# Editing a minibinder against MraZ

The target is the transcriptional regulator MraZ.

Target sequence: MEVASSGALGYSGCKWSRVEPSGKSVASEFPRFSGSYELRLDDKGRLVVPARLRERLGGAFVITIAPPDPCLAIYPQRAWEAFCDRLEAAPRKDERYRRFVRRLFGSTEEVSTDGQGRLLIPPNLRRDAGIEREVVLVGTLTRVEMWSAQAYHRQPEVENVADLMTELGLY

Starting binder: GMSDVEILKKIVERKKEKAEKLAEEVGEEFYFDMIEYLEELIKKAEKGDEEEFFETLQFADLMLGFLIEDMEEELANQ

Predicted structure:
Amino acid sequence: MEVASSGALGYSGCKWSRVEPSGKSVASEFPRFSGSYELRLDDKGRLVVPARLRERLGGAFVITIAPPDPCLAIYPQRAWEAFCDRLEAAPRKDERYRRFVRRLFGSTEEVSTDGQGRLLIPPNLRRDAGIEREVVLVGTLTRVEMWSAQAYHRQPEVENVADLMTELGLY
Amino acid sequence: GMSDVEILKKIVERKKEKAEKLAEEVGEEFYFDMIEYLEELIKKAEKGDEEEFFETLQFADLMLGFLIEDMEEELANQ
């Protein structure tokens, strides 16, 4: 059920669909992510998501692969649902499309934090990203990325990031 | 400085340019169609709500990343 209550209810002037009675606006919008956090997994493969990131991600979010980077990407659930709608509306549904969808969704899981703010990293995704114990979470504007600390600190090139930041004047 | 939307727009444009060059090398209609679809979404969203524009750019960013890798893999297997 589309939240007919949200999109259709005449949030016409706002567009960002912020309807939280408490005035907590950030979780209902398209949050931005920044900062880096070095963390460790516990024996069950969980980590405590920093409160600032958790607040912006919301109560439920999606984790998937992030080719070509050897990391995982985390998106707010509402952003992921909007992604799915846009993908479903794509024009060509042939074998390449179906293979693409299988790869994307076969690598995607809905996740949430527990009462202590811990996230269990799905074991298959942990293995795919080479994540063992030490992890870096980094906000990269549109998403949170999860890297093994080794991969993060050994990047031979920050291939497009350094070039882009220079081009944009972000430093 | 530069707004978050402006930053993301530049990121997406750079990826789109790379994807276009790869699509020409691969030559498969699927990639041209997906890139054109993304362009149409972006143009439409740019005229509207800034937050919807940001969300559309996020979608394009994700999609272009996957498309680029797929095309690079196809070329590497030739």

Every structure here, and every gain, loss or neutral result, is a computational estimate rather than a measurement.

## Round 1

Binder Phe66 rests against target Ile65, Pro67, Phe100 and Leu104, while binder Asp70 pairs with target Arg103. What do Phe66Trp and Asp70Glu do together?

Predicted binding is about the same, so the starting design remains the current lead. The tryptophan lies against target Arg96, Tyr97 and Phe100, and the glutamate pairs with Arg99, apparently exchanging comparable interactions.

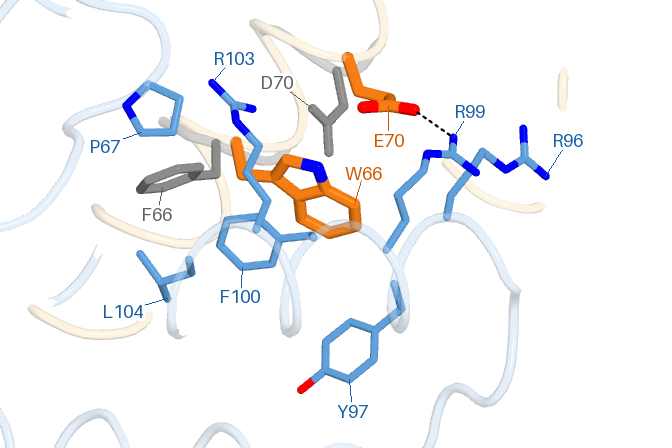
Phe66Trp and Asp70Glu near target Arg99, Phe100 and Arg103, with old side chains gray, new ones orange and target residues blue. Dashes in these pictures mark polar contacts in a single prediction; the description keeps to bonds found in a majority of the models.

## Round 2

In the binder's second helix, Met34 touches target Ala90. How does Met34Leu fare?

The calculation has no real preference, and methionine stays. Leucine only grazes target Ala90 and Pro91, suggesting that close packing here contributes little.

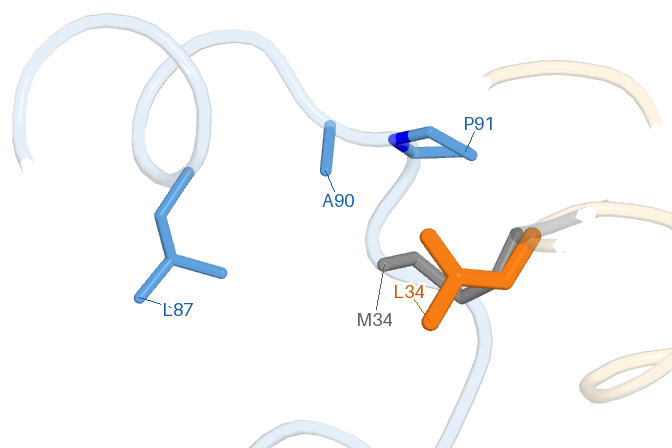
Met34Leu beside target Leu87, Ala90 and Pro91.

## Round 3

Binder Asp49 sits in a loop, without lasting target contact. Does Asp49Glu matter?

It is expected to neither help nor hurt, and is dropped. Glutamate keeps the charge and likewise finds no steady partner.

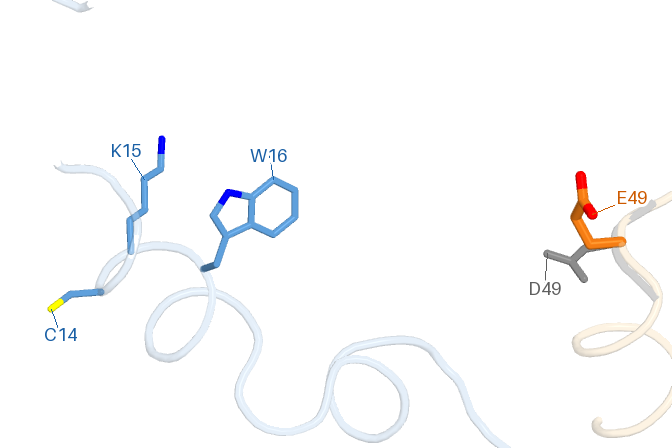
Asp49Glu with target Cys14, Lys15 and Trp16.

## Round 4

Thr56, in the binder's third helix, hydrogen-bonds to target Arg86. What follows from Thr56Gln?

Predicted stability holds level, and threonine stays. Glutamine also bonds to Arg86, so either polar side chain seems adequate.

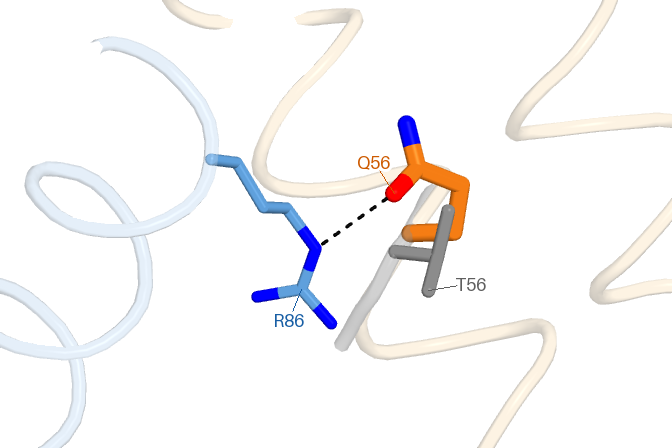
Thr56Gln beside target Arg86.

## Round 5

Asp4, in the binder's first helix, touches target Leu141 and forms a salt bridge with Arg32. What if Asp4Lys accompanies Thr56Gln, at the position bonded to target Arg86?

This variant is expected to be a weaker binder and is discarded. Glutamine keeps the hydrogen bond, while lysine retains Leu141 but loses Arg32. Since Thr56Gln alone is neutral, the likely cause is a positive charge replacing the arginine's acidic partner.

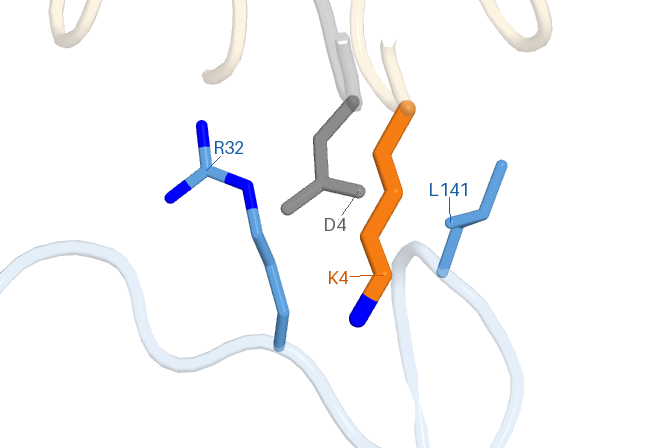
Asp4Lys near target Arg32 and Leu141.

## Round 6

Binder Arg14 only brushes target Leu164 and Glu167. What does Arg14Leu do?

It leaves predicted binding much as it was and is not kept. Leucine skims target Leu164 and Leu168, probably too lightly to bury much nonpolar surface.

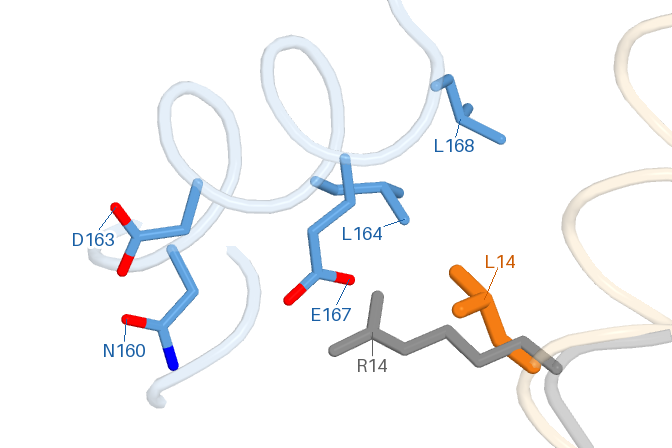
Arg14Leu near target Leu164, Glu167 and Leu168.

## Round 7

Binder Glu51 forms a salt bridge with target Arg32. How does Glu51Asp compare?

The calculation rates them alike, so glutamate stays. The shorter aspartate loses the bridge, which may be dispensable because binder Asp4 also pairs with that arginine.

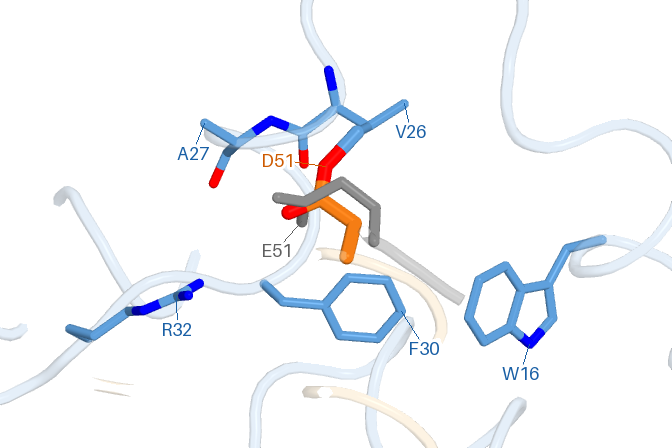
Glu51Asp near target Phe30 and Arg32.

## Round 8

Binder Glu55 touches target Phe30 and Ala82 and pairs with Arg86; binder Glu69 touches target Pro67 and Pro68 and pairs with Arg103. What comes of Glu55Val with Glu69Trp?

Together they are predicted to stabilize the complex, and this becomes the current lead. Valine meets target Phe30, while tryptophan covers Ile65, Pro67 and Arg103. Binder Glu52 and Glu73 take over the bridges to target Arg86 and Arg103. The design plausibly gains nonpolar packing while preserving charge pairing, though neither edit can be credited alone.

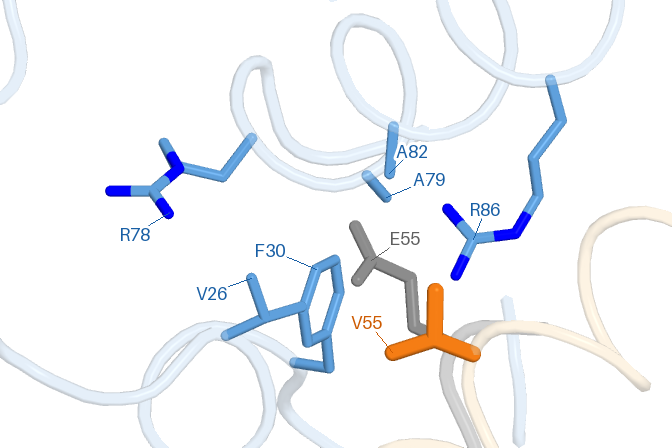
Glu55Val among target Phe30, Ala82 and Arg86.

## Round 9

Binder Phe66 still lies against target Ile65, Pro67, Phe100 and Leu104. What about Phe66Trp alone?

No appreciable change in binding is predicted, and phenylalanine stays. Tryptophan keeps those neighbors and reaches target Arg103, but the smaller ring seems sufficient for this patch.

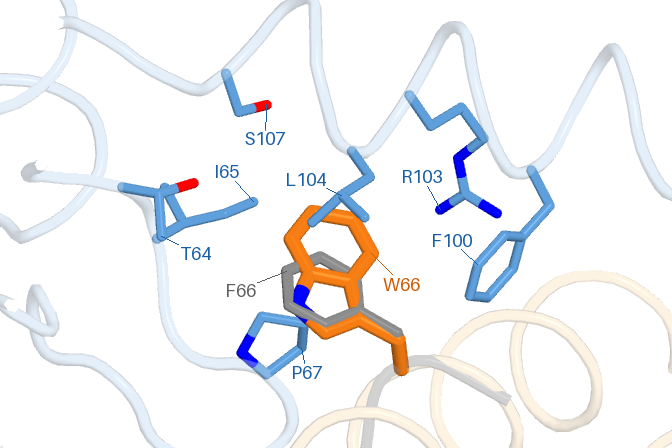
Phe66Trp among target Ile65, Pro67, Phe100 and Leu104.

## Round 10

Binder Arg14 now has no steady partner, while binder Glu52 pairs with target Arg86. How do Arg14His and Glu52Leu fare?

The pair is disfavored by the calculation and set aside. Histidine hydrogen-bonds to target Glu167 and touches Leu168, but the new leucine scarcely reaches Arg86. Losing that salt bridge may outweigh the added contacts, although neither edit is tested separately.

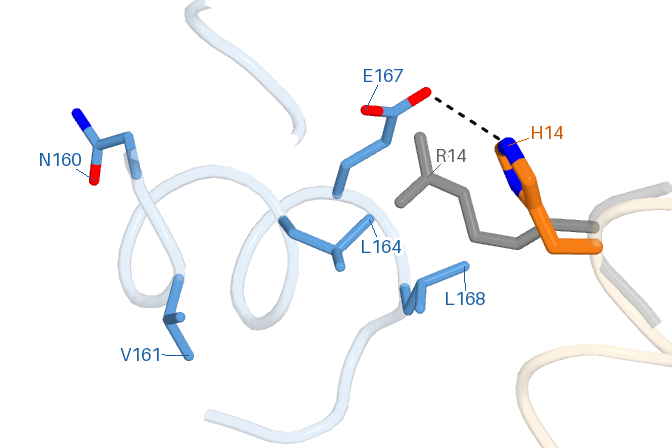
Arg14His near target Leu164, Glu167 and Leu168.

## Round 11

Binder Trp69 covers target Ile65, Pro67 and Arg103. What happens with Trp69Val?

The variant is expected to bind about as well, and the current lead keeps tryptophan. Valine sits against target Pro67 and Pro68, suggesting that a small nonpolar side chain can serve here too.

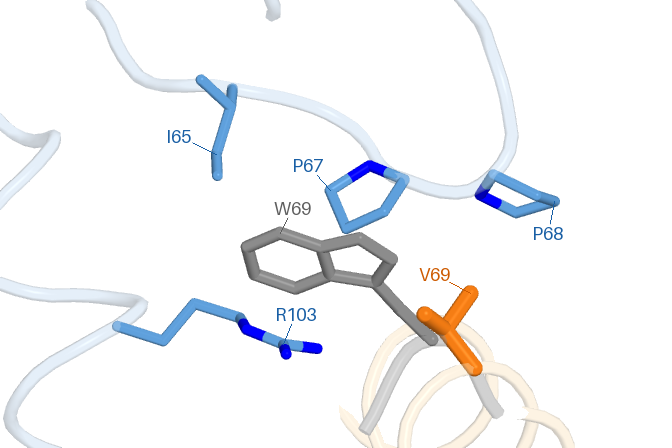
Trp69Val beside target Ile65, Pro67, Pro68 and Arg103.

## Round 12

Binder Phe30 contacts target Arg96, Tyr97 and Phe100; binder Phe54 contacts the target's own Phe30, Arg32, Leu141 and Thr142. What do Phe30Tyr and Phe54Val do?

They are expected to hurt, so both phenylalanines stay. Tyrosine loses target Phe100, and valine only grazes Arg32 and Thr142. Reduced aromatic packing probably costs more than new salt bridges elsewhere repay, but each edit's share is unknown.

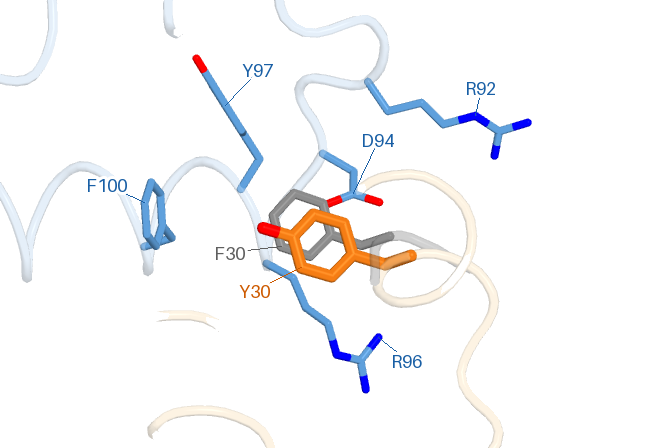
Phe30Tyr near target Arg96, Tyr97 and Phe100.

## Round 13

Binder Ile7 touches target Leu170, and binder Phe59 lies against target Phe83, Arg86 and Leu87. How does Ile7Met with Phe59Leu compare?

This design is predicted to bind more weakly and is dropped. Methionine makes no lasting contact, leucine misses target Leu87, and the salt bridges to target Arg92 disappear. Looser packing at either edited site could be responsible.

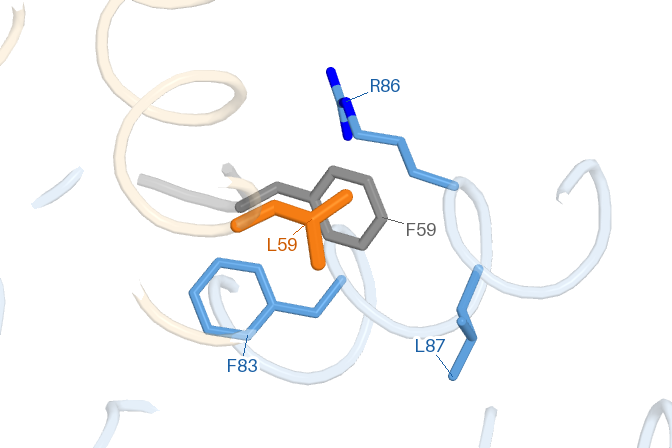
Phe59Leu beside target Phe83, Arg86 and Leu87.

## Round 14

Binder Asp70 forms a salt bridge with target Arg103. What is the effect of Asp70Phe?

Computed stability hardly moves, and aspartate stays. The ring settles against target Arg99, Phe100 and Arg103, perhaps making up in packing what it gives up in charge pairing.

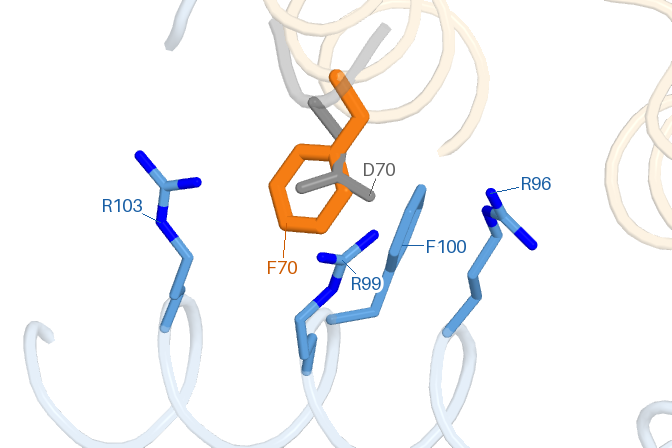
Asp70Phe near target Arg99, Phe100 and Arg103.

## Round 15

Binder Arg14 lacks a steady partner, whereas binder Phe66 meets target Ile65, Pro67, Phe100 and Leu104. What follows from Arg14Leu with Phe66Asn?

The calculation finds little difference, and neither edit is kept. Leucine touches target Glu167, while asparagine retains only Pro67 and Phe100. The contacts do not readily explain why losing the ring is tolerated.

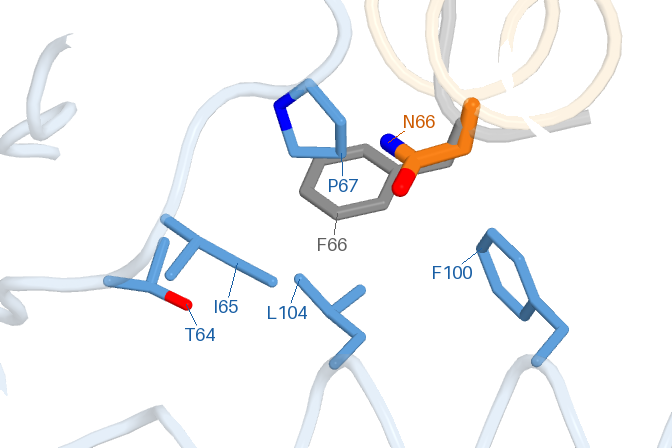
Phe66Asn among target Ile65, Pro67, Phe100 and Leu104.

## Round 16

Met63, midway along the binder's third helix, touches target Phe83, Leu87 and Phe100. How does Met63Ile fare?

It is favored by the calculation and joins the current lead. Isoleucine keeps only target Phe100, so added contact cannot explain the gain. One possibility is that a less flexible side chain loses less freedom on binding.

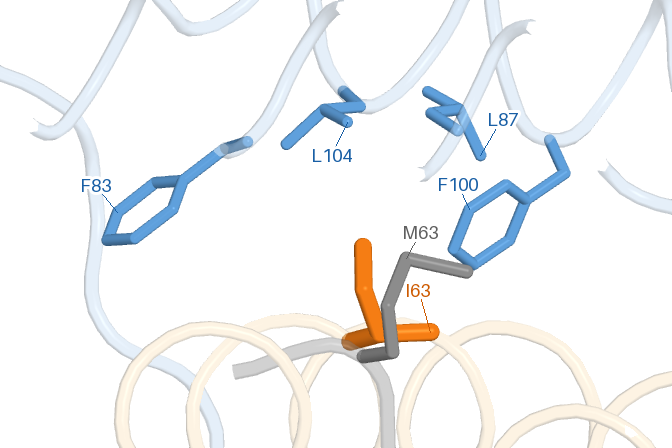
Met63Ile near target Phe83, Leu87 and Phe100.

## Round 17

Binder Gln58 lies against target Phe83 and Thr142 and hydrogen-bonds to the latter's backbone. What does Gln58Ala do?

The variant is predicted to bind more tightly and becomes the current lead. Alanine loses the hydrogen bond but touches both residues. It favors helices, and its methyl group may suit this partly nonpolar site better than a bulky amide.

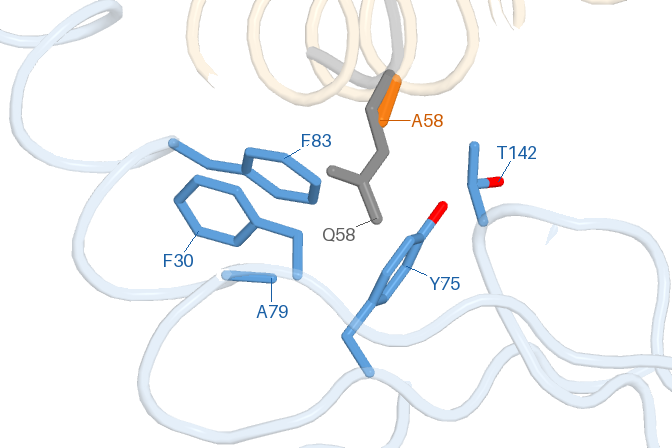
Gln58Ala near target Phe30, Phe83 and Thr142.

## What does MraZ want from a binder?

The best design overall carries Glu55Val, Gln58Ala, Met63Ile and Glu69Trp, all in the third helix, and is expected to be a far stronger binder than the start.

Final binder: GMSDVEILKKIVERKKEKAEKLAEEVGEEFYFDMIEYLEELIKKAEKGDEEEFFVTLAFADLILGFLIWDMEEELANQ

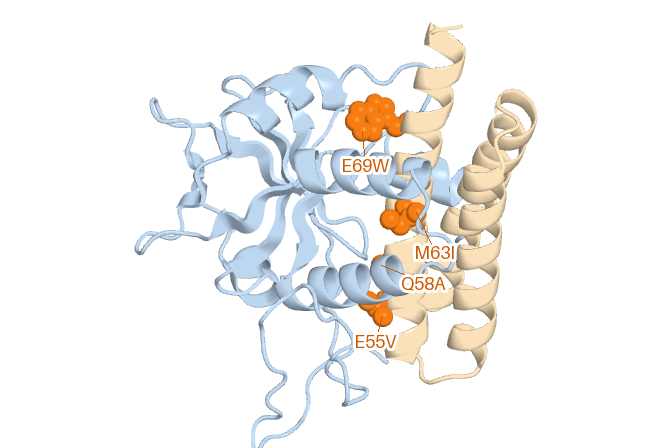
The final complex, with the target pale blue, the binder pale orange and side chains that differ from the start as orange spheres.

The predictions favor a largely nonpolar face on the binder's third helix, set against target Phe30, Phe83, Phe100 and Pro67. Compact side chains suit binder positions 58 and 63, as does Val55 combined with tryptophan or valine at 69. Binder Ile7, Phe30, Phe54 and Phe59 seem worth keeping, though that evidence comes from paired edits. Positions 66 and 70 tolerate quite different side chains.

Around this face, the predictions favor acids opposite the target's arginines, particularly binder Asp4 at target Arg32 and probably binder Glu52 at target Arg86. They argue against a positive charge at position 4 and, less certainly, against removing the acid at 52 or shrinking the rings at 54 and 59.